Researcher: The target is a MerR-like DNA binding protein from Pseudonocardia, possibly a single domain of it: MNDEPRLVPTSVLARVLGLSDRTIQRYRQLGVLKPDVVSPGGHARWNVEKVRQKLRELAEQGRDEA

The starting design is an antibody Fv: VH: QVQLQESGPGLVKPSETLSLTCTVSGGSISSELDLWGWIRQPPGKGLEWIGSINSLRNAFYNPSLKSRVTISVDTSKNQFSLKMNSMTAADTAVYYCAREGLIIELEGLKIYYPPFDYWGQGTLVTVSS VL: QSALTQPPSVSGAPGQRVAISCTGSSALISDDNDVHWYQQLPRTAPKLLIYGSDQRPSGVPDRFSGSQSGTSASLVITGLQPEDEADYFCQSEPDGEIREVFGTGTKVTVL

In silico complex, binder last:
């Protein structure tokens, strides 16, 4: 049985989603994304599919316009 | 149609605190896609970003002003507010509120929600003894 | 270092082409961040004119165009009209933080 890790470092998240570290940090600063785990040393760990789903929801969300 | 309107006093004494409120109508302040910003413009001068806040209450400030600025949001009133302490004559300006958009990236696709696309009409704040 | 620099003024006759530059450090203007432009008519609030370096919002005439290359961005007005006489500001977000920086502003005069 071949399971992928459910939590990955930020660098892996960025690579899989086609994002830069800058973009991930911006989303984290805004509170749009939150790591699933943060170690005592401050190392973030992420569920890739959870992040992908969140970003898709925001991309599909309408904006209030005139 | 989204509309923004600044309200608050037009005259503030030196050393006192400015309080302004921006009321949003025709749209919701609760979207995670938006930030809500304060920008000022001294008479005859350029634009200076003061700070922005989102519906999650994460606030971001111009480093040069951060020590004396607080921005807050009240989603139940569809409003956001600016407090600026220790006002001086150099703070005399027109104060604008504005909606700021977010850029969403996923797998090489960028979706732009336009920045500062709606502005209030502005309110002149004069600091005078 | 953290300034977006624009010429203080440019001018042109009706029908002519004018260009406004916006230059900054690589933290302010690069392939990874976009430049936006605002028009401010006398005694009015600024209005978004160009976003994402080259996108026009609905209602902005196609005689306004934007471009970006290296550490520089440009707003071009073709077919200059008297109503284009205004102040124009560029804006970007520095790399590494959530902060908005406006350019020094350019007054466009129609001769």

How does it sit?

Modeller: All structures and binding effects here are computed, with none measured. Numbering is sequential along each chain. HC and LC mark the binder's heavy and light chains, and unmarked residues are the target's.

CDR-H3 lies across the target's helices, with HC I104 against Y27, L58 and A59. HC L35, HC F60 and LC I98 gather around L30. LC D95 and LC E93 form salt bridges with R22 and R26, respectively.

Researcher: What does HC N54->G do?

Modeller: It is predicted to be deleterious. This CDR-H2 asparagine hydrogen-bonds to the backbone of target L30. Glycine has no side chain to do that, and the design cannot be placed reliably.

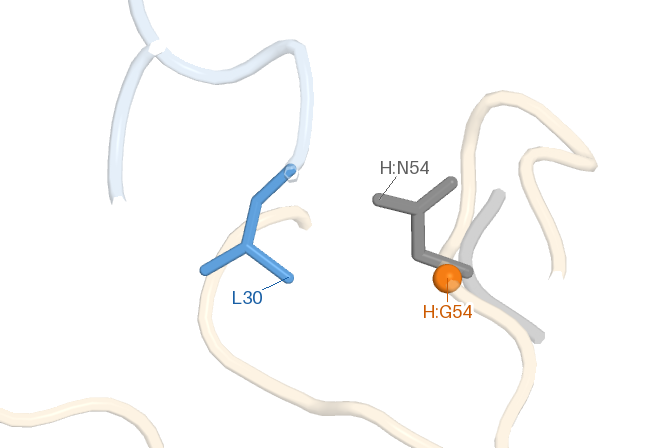
HC N54->G near target L30, with the old side chain gray, the new one orange and target residues blue. Throughout, dashed lines are the polar contacts of just the one model drawn; the description keeps to bonds found in a majority of the models.

Researcher: And HC L35->Y?

Modeller: Computed binding goes down. The CDR-H1 leucine rests against target L30, whereas the tyrosine design has no dependable pose. The ring may be too bulky there.

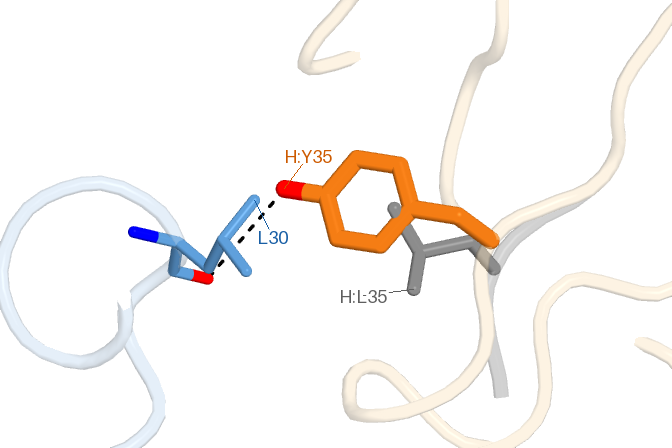
HC L35->Y beside target L30.

Researcher: What about HC I111->L with LC D95->I?

Modeller: The pair is predicted to bind more weakly. HC I111 in CDR-H3 touches target A59, and LC D95 in CDR-L3 pairs with R22. With both mutated, the placement is uncertain. Losing the charge may matter, but this design cannot separate the two effects.

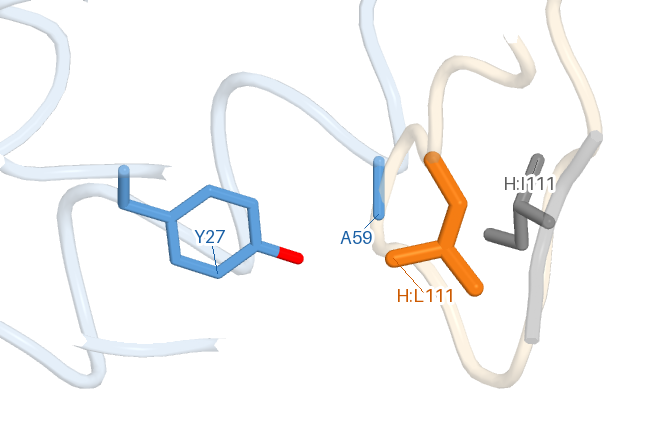
HC I111->L near target Y27 and A59, with the variant laid onto the earlier pose.

Researcher: And HC G101->R with HC I111->L?

Modeller: The modelled interface improves, and this becomes the running best. The pose shifts. HC G101 only grazes target R63, while the arginine forms a salt bridge with E65. HC residue 111 moves from A59 into a largely hydrophobic patch of L19, T23, Y27 and L55.

There are apparent costs: HC D34 loses its bridge to R63 and sits near the like-charged E65, and HC N58 loses its hydrogen bond to L30. The new bridge and buried surface may outweigh these, though neither mutation can take sole credit.

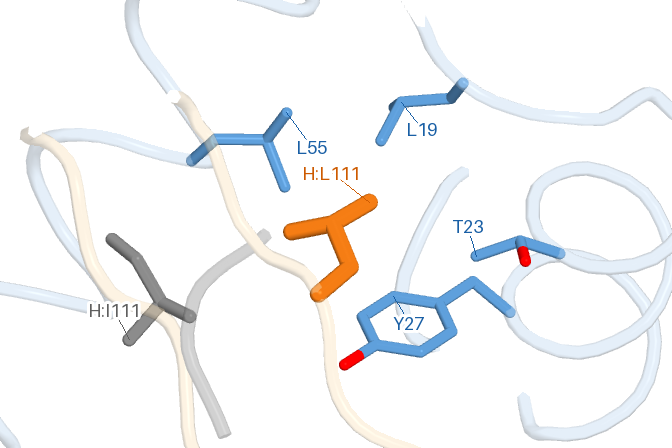
HC I111->L among target L19, T23, Y27 and L55, with the old binder laid onto the new pose.

Researcher: From there, how does HC Y113->D fare?

Modeller: It is predicted to be beneficial and is carried forward. In the shifted pose, this CDR-H3 tyrosine hydrogen-bonds to target R22 and leans on R26. Aspartate forms salt bridges with both, so a negative charge appears to suit this basic patch better than a ring. Nearby, LC D32 gains a backbone hydrogen bond to R22, while LC A27 and LC S30 lose their bonds to it.

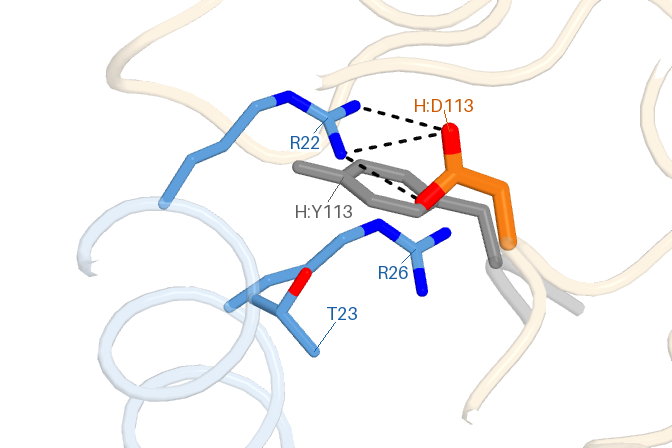
HC Y113->D with target R22, T23 and R26.

Researcher: What does LC D95->I do alone?

Modeller: Computed binding goes down. Isoleucine touches target R22 but cannot keep the aspartate's salt bridge. LC E93 picks up a bridge to R22, yet LC D32 and LC N33 lose their packing against it. An acid at this position probably helps seat the light chain.

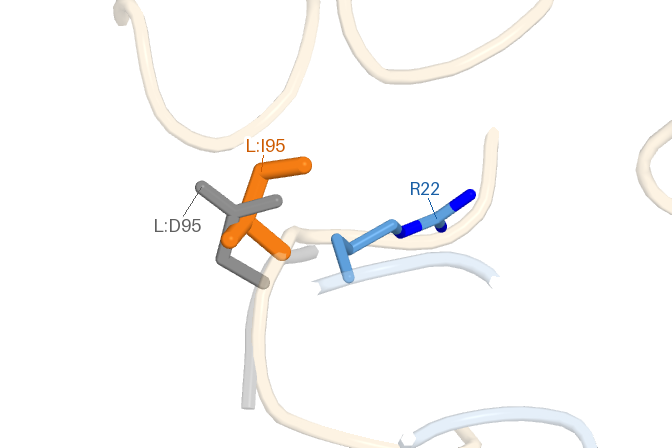
LC D95->I beside target R22.

Researcher: How about HC S31->G with HC I104->L?

Modeller: That design is predicted to bind much more weakly. In CDR-H1, glycine gives up the serine's hydrogen bonds to target Q61 and E65. In CDR-H3, leucine keeps the contacts with L58 and A59 but loses Y27. Some light-chain packing at S20 and R22 also disappears. Either mutation, or both, could be responsible.

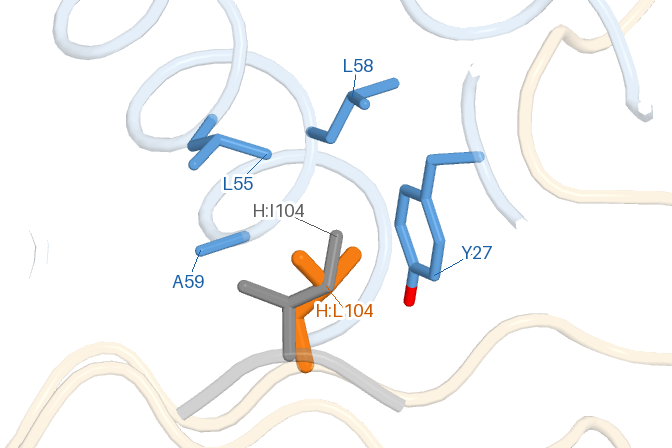
HC I104->L with target Y27, L55, L58 and A59.

Researcher: And LC D32->N with LC E93->Y?

Modeller: The modelled interface deteriorates. The CDR-L1 asparagine keeps the backbone hydrogen bond to target R22 but no longer nestles against S20 and R22. The CDR-L3 tyrosine keeps its own backbone bond to R22 and still lies against R26, without the glutamate's salt bridge. Two acids leave a basic region together, so their effects cannot be told apart.

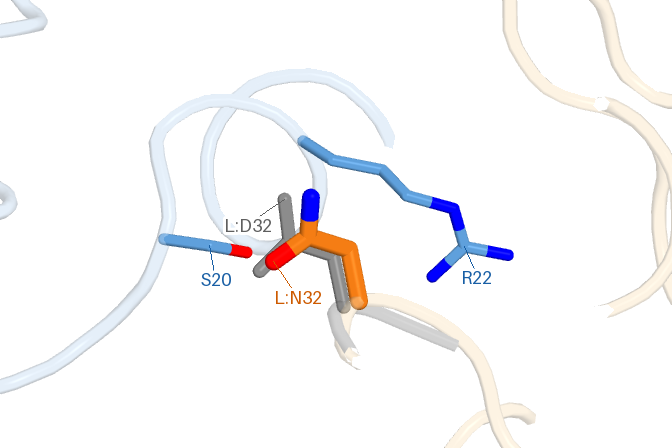
LC D32->N near target S20 and R22.

Researcher: What happens with HC I104->V?

Modeller: It is predicted to be deleterious. Valine reaches target Y27, L58 and A59 just as isoleucine does, so the contacts do not explain the result. Being one carbon smaller, it may fill the space less well.

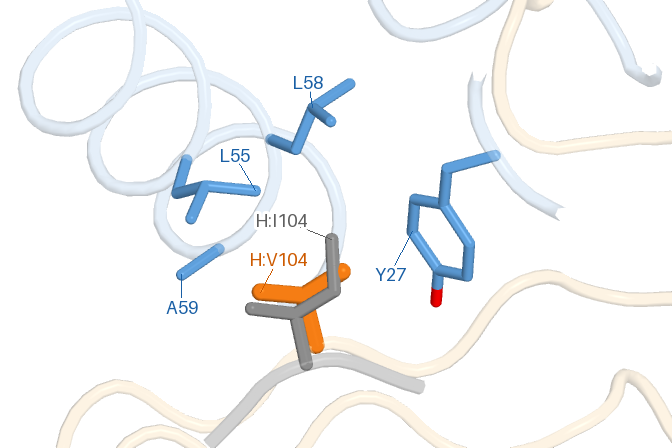
HC I104->V with target Y27, L55, L58 and A59.

Researcher: And HC F60->S?

Modeller: Computed binding falls. The CDR-H2 phenylalanine covers target L30, while serine makes no lasting contact, and LC D32 also loses touch with S20. A small polar group is probably a poor partner for that leucine.

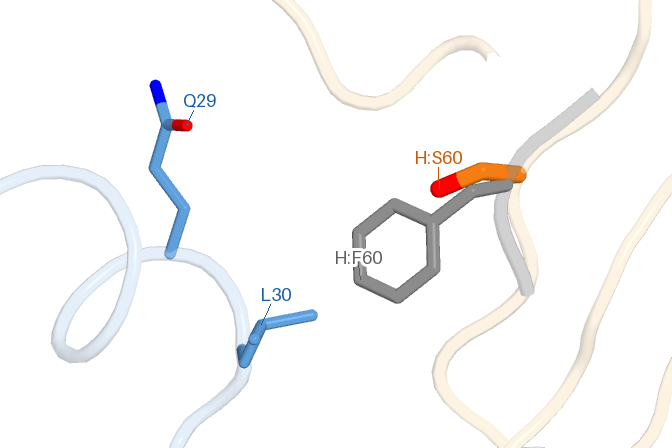
HC F60->S near target Q29 and L30.

Researcher: How does LC G96->F compare?

Modeller: It is predicted to be neutral, and the running best stays. This CDR-L3 glycine only brushes target Q29, and phenylalanine merely skims R22 and Q29, apparently burying little.

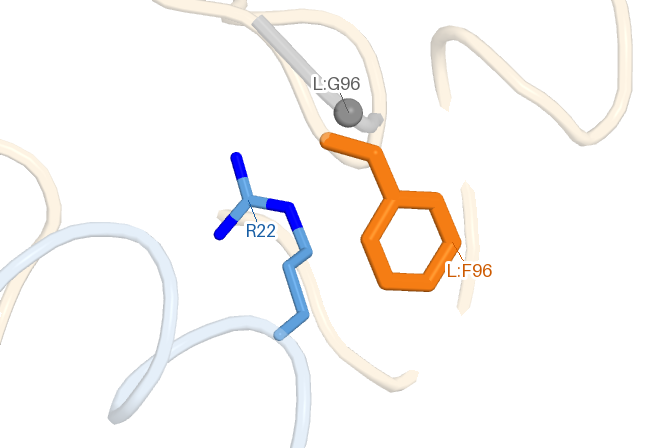
LC G96->F near target R22.

Researcher: What about HC L35->D with HC L106->G?

Modeller: The modelled interface deteriorates sharply. HC L35 contacts target L30, and HC L106 in CDR-H3 lies against R56 and A59. Without them, no trustworthy pose emerges. Putting a charge beside a leucine and deleting a hydrophobic side chain could both be costly, in unknown shares.

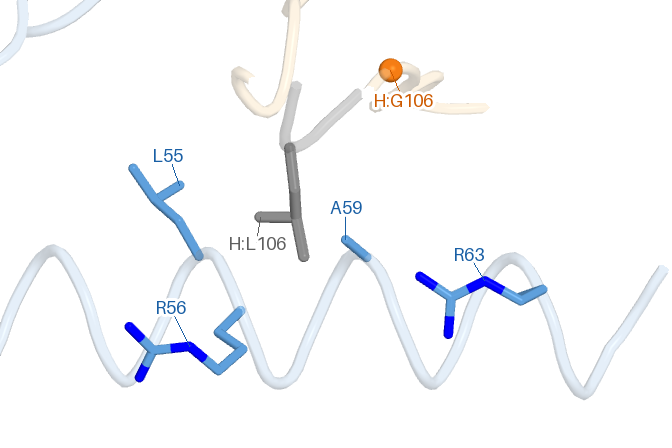
HC L106->G near target L55, R56, A59 and R63, with the variant laid onto the earlier pose.

Researcher: And HC N54->S with HC L111->R?

Modeller: Together they are predicted to be strongly deleterious. The running best has HC N54 bonded to the backbone of target L30 and HC L111 in the hydrophobic patch, but this design has no clear placement. Serine may be too short for the bond, and arginine's charge may be hard to bury. Neither effect is isolated.

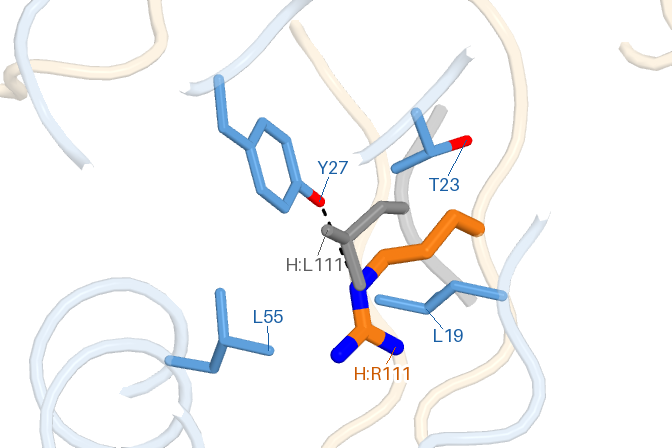
HC L111->R with target L19, T23, Y27 and L55.

Researcher: What does HC L111->Y do?

Modeller: The design is predicted to bind more weakly. Of leucine's partners, target L19, T23, Y27 and L55, tyrosine keeps only L19. The pose shifts, with HC S31 losing its hydrogen bonds to Q61 and E65 as HC E32 gains a backbone bond to Q61. The ring seems not to fit the patch.

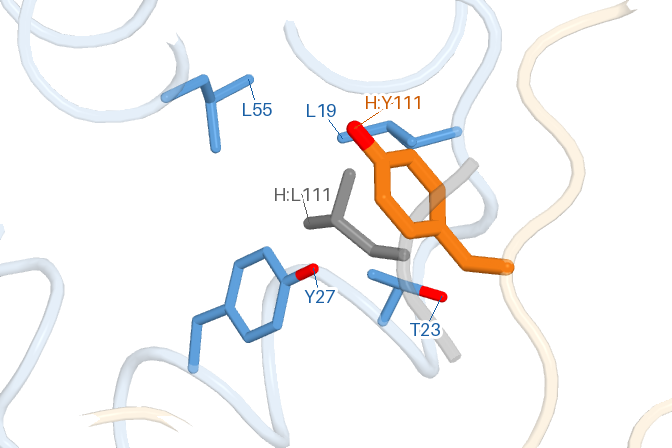
HC L111->Y with target L19, T23, Y27 and L55.

Researcher: And HC L111->M?

Modeller: Computed binding drops steeply. Methionine meets the same target residues as leucine, so the contacts leave this unexplained. The patch may prefer leucine's compact, branched shape to a longer, flexible chain.

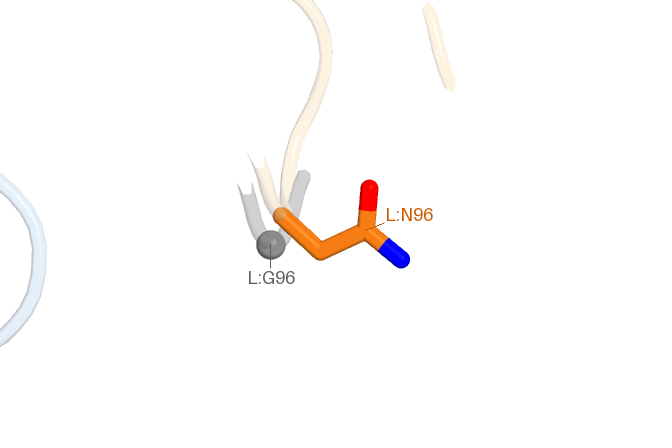
HC L111->M with target L19, T23, Y27 and L55.

Researcher: How about LC G96->N?

Modeller: Computed binding is about unchanged, and glycine stays. Both residues only graze target Q29. As with phenylalanine, the side chain seems too peripheral to matter.

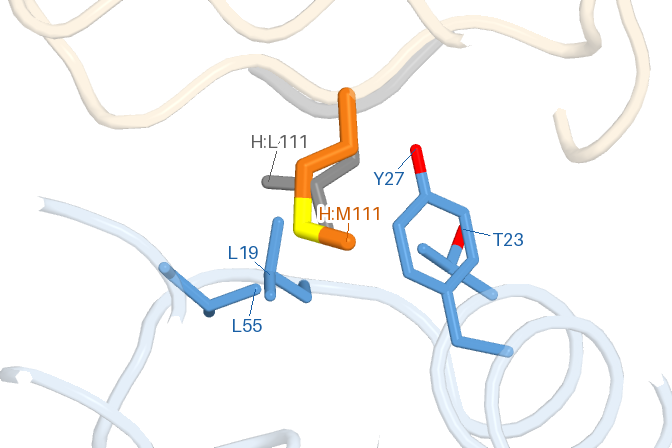
LC G96->N, with no target residue close enough to be drawn.

Researcher: What happens with LC E93->L?

Modeller: This design is predicted to bind more tightly and becomes the running best. Leucine gives up the salt bridge to target R26 but still lies against it, keeps the backbone hydrogen bond to R22 and adds one to R26. LC G96 gains a backbone bond to Q29, and HC P114 regains contact with L30.

With HC D113 already pairing with R26, the glutamate's charge may be dispensable, and leucine may let the loop settle better. The earlier tyrosine, accompanied by LC D32->N, lacks the added backbone bond to R26.

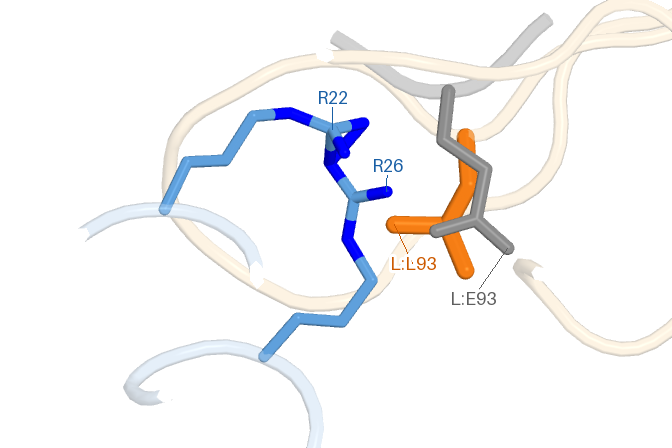
LC E93->L beside target R22 and R26.

Researcher: And HC L102->W?

Modeller: It is predicted to be highly deleterious. The CDR-H3 leucine sits against target Y27 and V32. Tryptophan keeps both and adds L30, while HC L56 loses contact with G31. That exchange hardly explains so large a drop, though the bulky ring may crowd its neighbours.

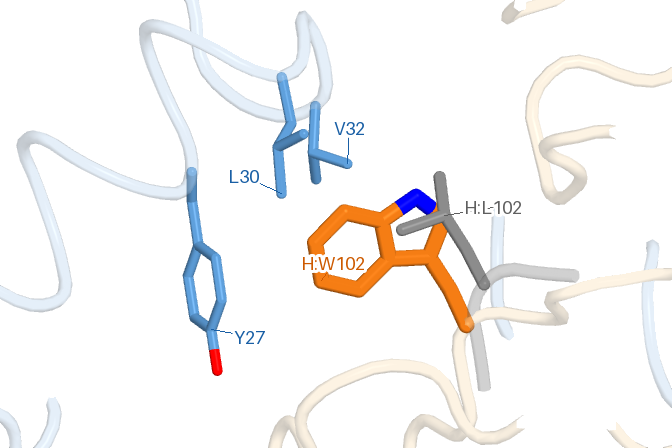
HC L102->W with target Y27, L30 and V32.

Researcher: Which design is best overall?

Modeller: The one carrying HC G101->R, HC I111->L, HC Y113->D and LC E93->L. It is predicted to bind far more tightly than the start, with moderate confidence in the modelled interface.

Its sequence is: VH: QVQLQESGPGLVKPSETLSLTCTVSGGSISSELDLWGWIRQPPGKGLEWIGSINSLRNAFYNPSLKSRVTISVDTSKNQFSLKMNSMTAADTAVYYCARERLIIELEGLKLYDPPFDYWGQGTLVTVSS VL: QSALTQPPSVSGAPGQRVAISCTGSSALISDDNDVHWYQQLPRTAPKLLIYGSDQRPSGVPDRFSGSQSGTSASLVITGLQPEDEADYFCQSLPDGEIREVFGTGTKVTVL

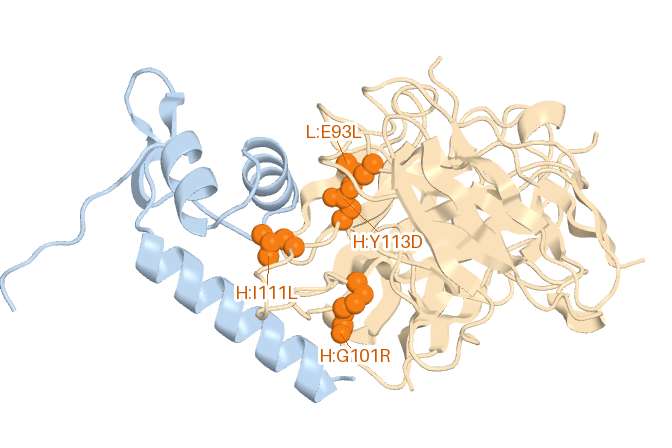
The whole final complex, with the target pale blue, the binder pale orange and side chains that differ from the start as orange spheres.

Researcher: What does this target want from a binder?

Modeller: The predictions favor closely fitted aliphatic side chains in CDR-H3 around target Y27: HC L111 toward L19, T23 and L55, HC I104 toward L58 and A59, and HC L102 toward V32. Around target Q29 and L30, they favor hydrophobic HC L35 and HC F60, with HC N54 bonding to the backbone.

For the basic patch of R22 and R26, they favor acids at HC D113 and LC D95, alongside a neutral LC L93. HC R101 opposite E65 is favored too, though only assessed together with HC L111. LC G96 tolerates both replacements without gain.

They argue against larger rings in place of HC L35, HC L102 or HC L111, against shrinking HC N54, HC F60 or HC I104, and against removing the charge of LC D95. At HC L111, hydrophobicity alone seems insufficient, since even methionine sharply lowers computed binding.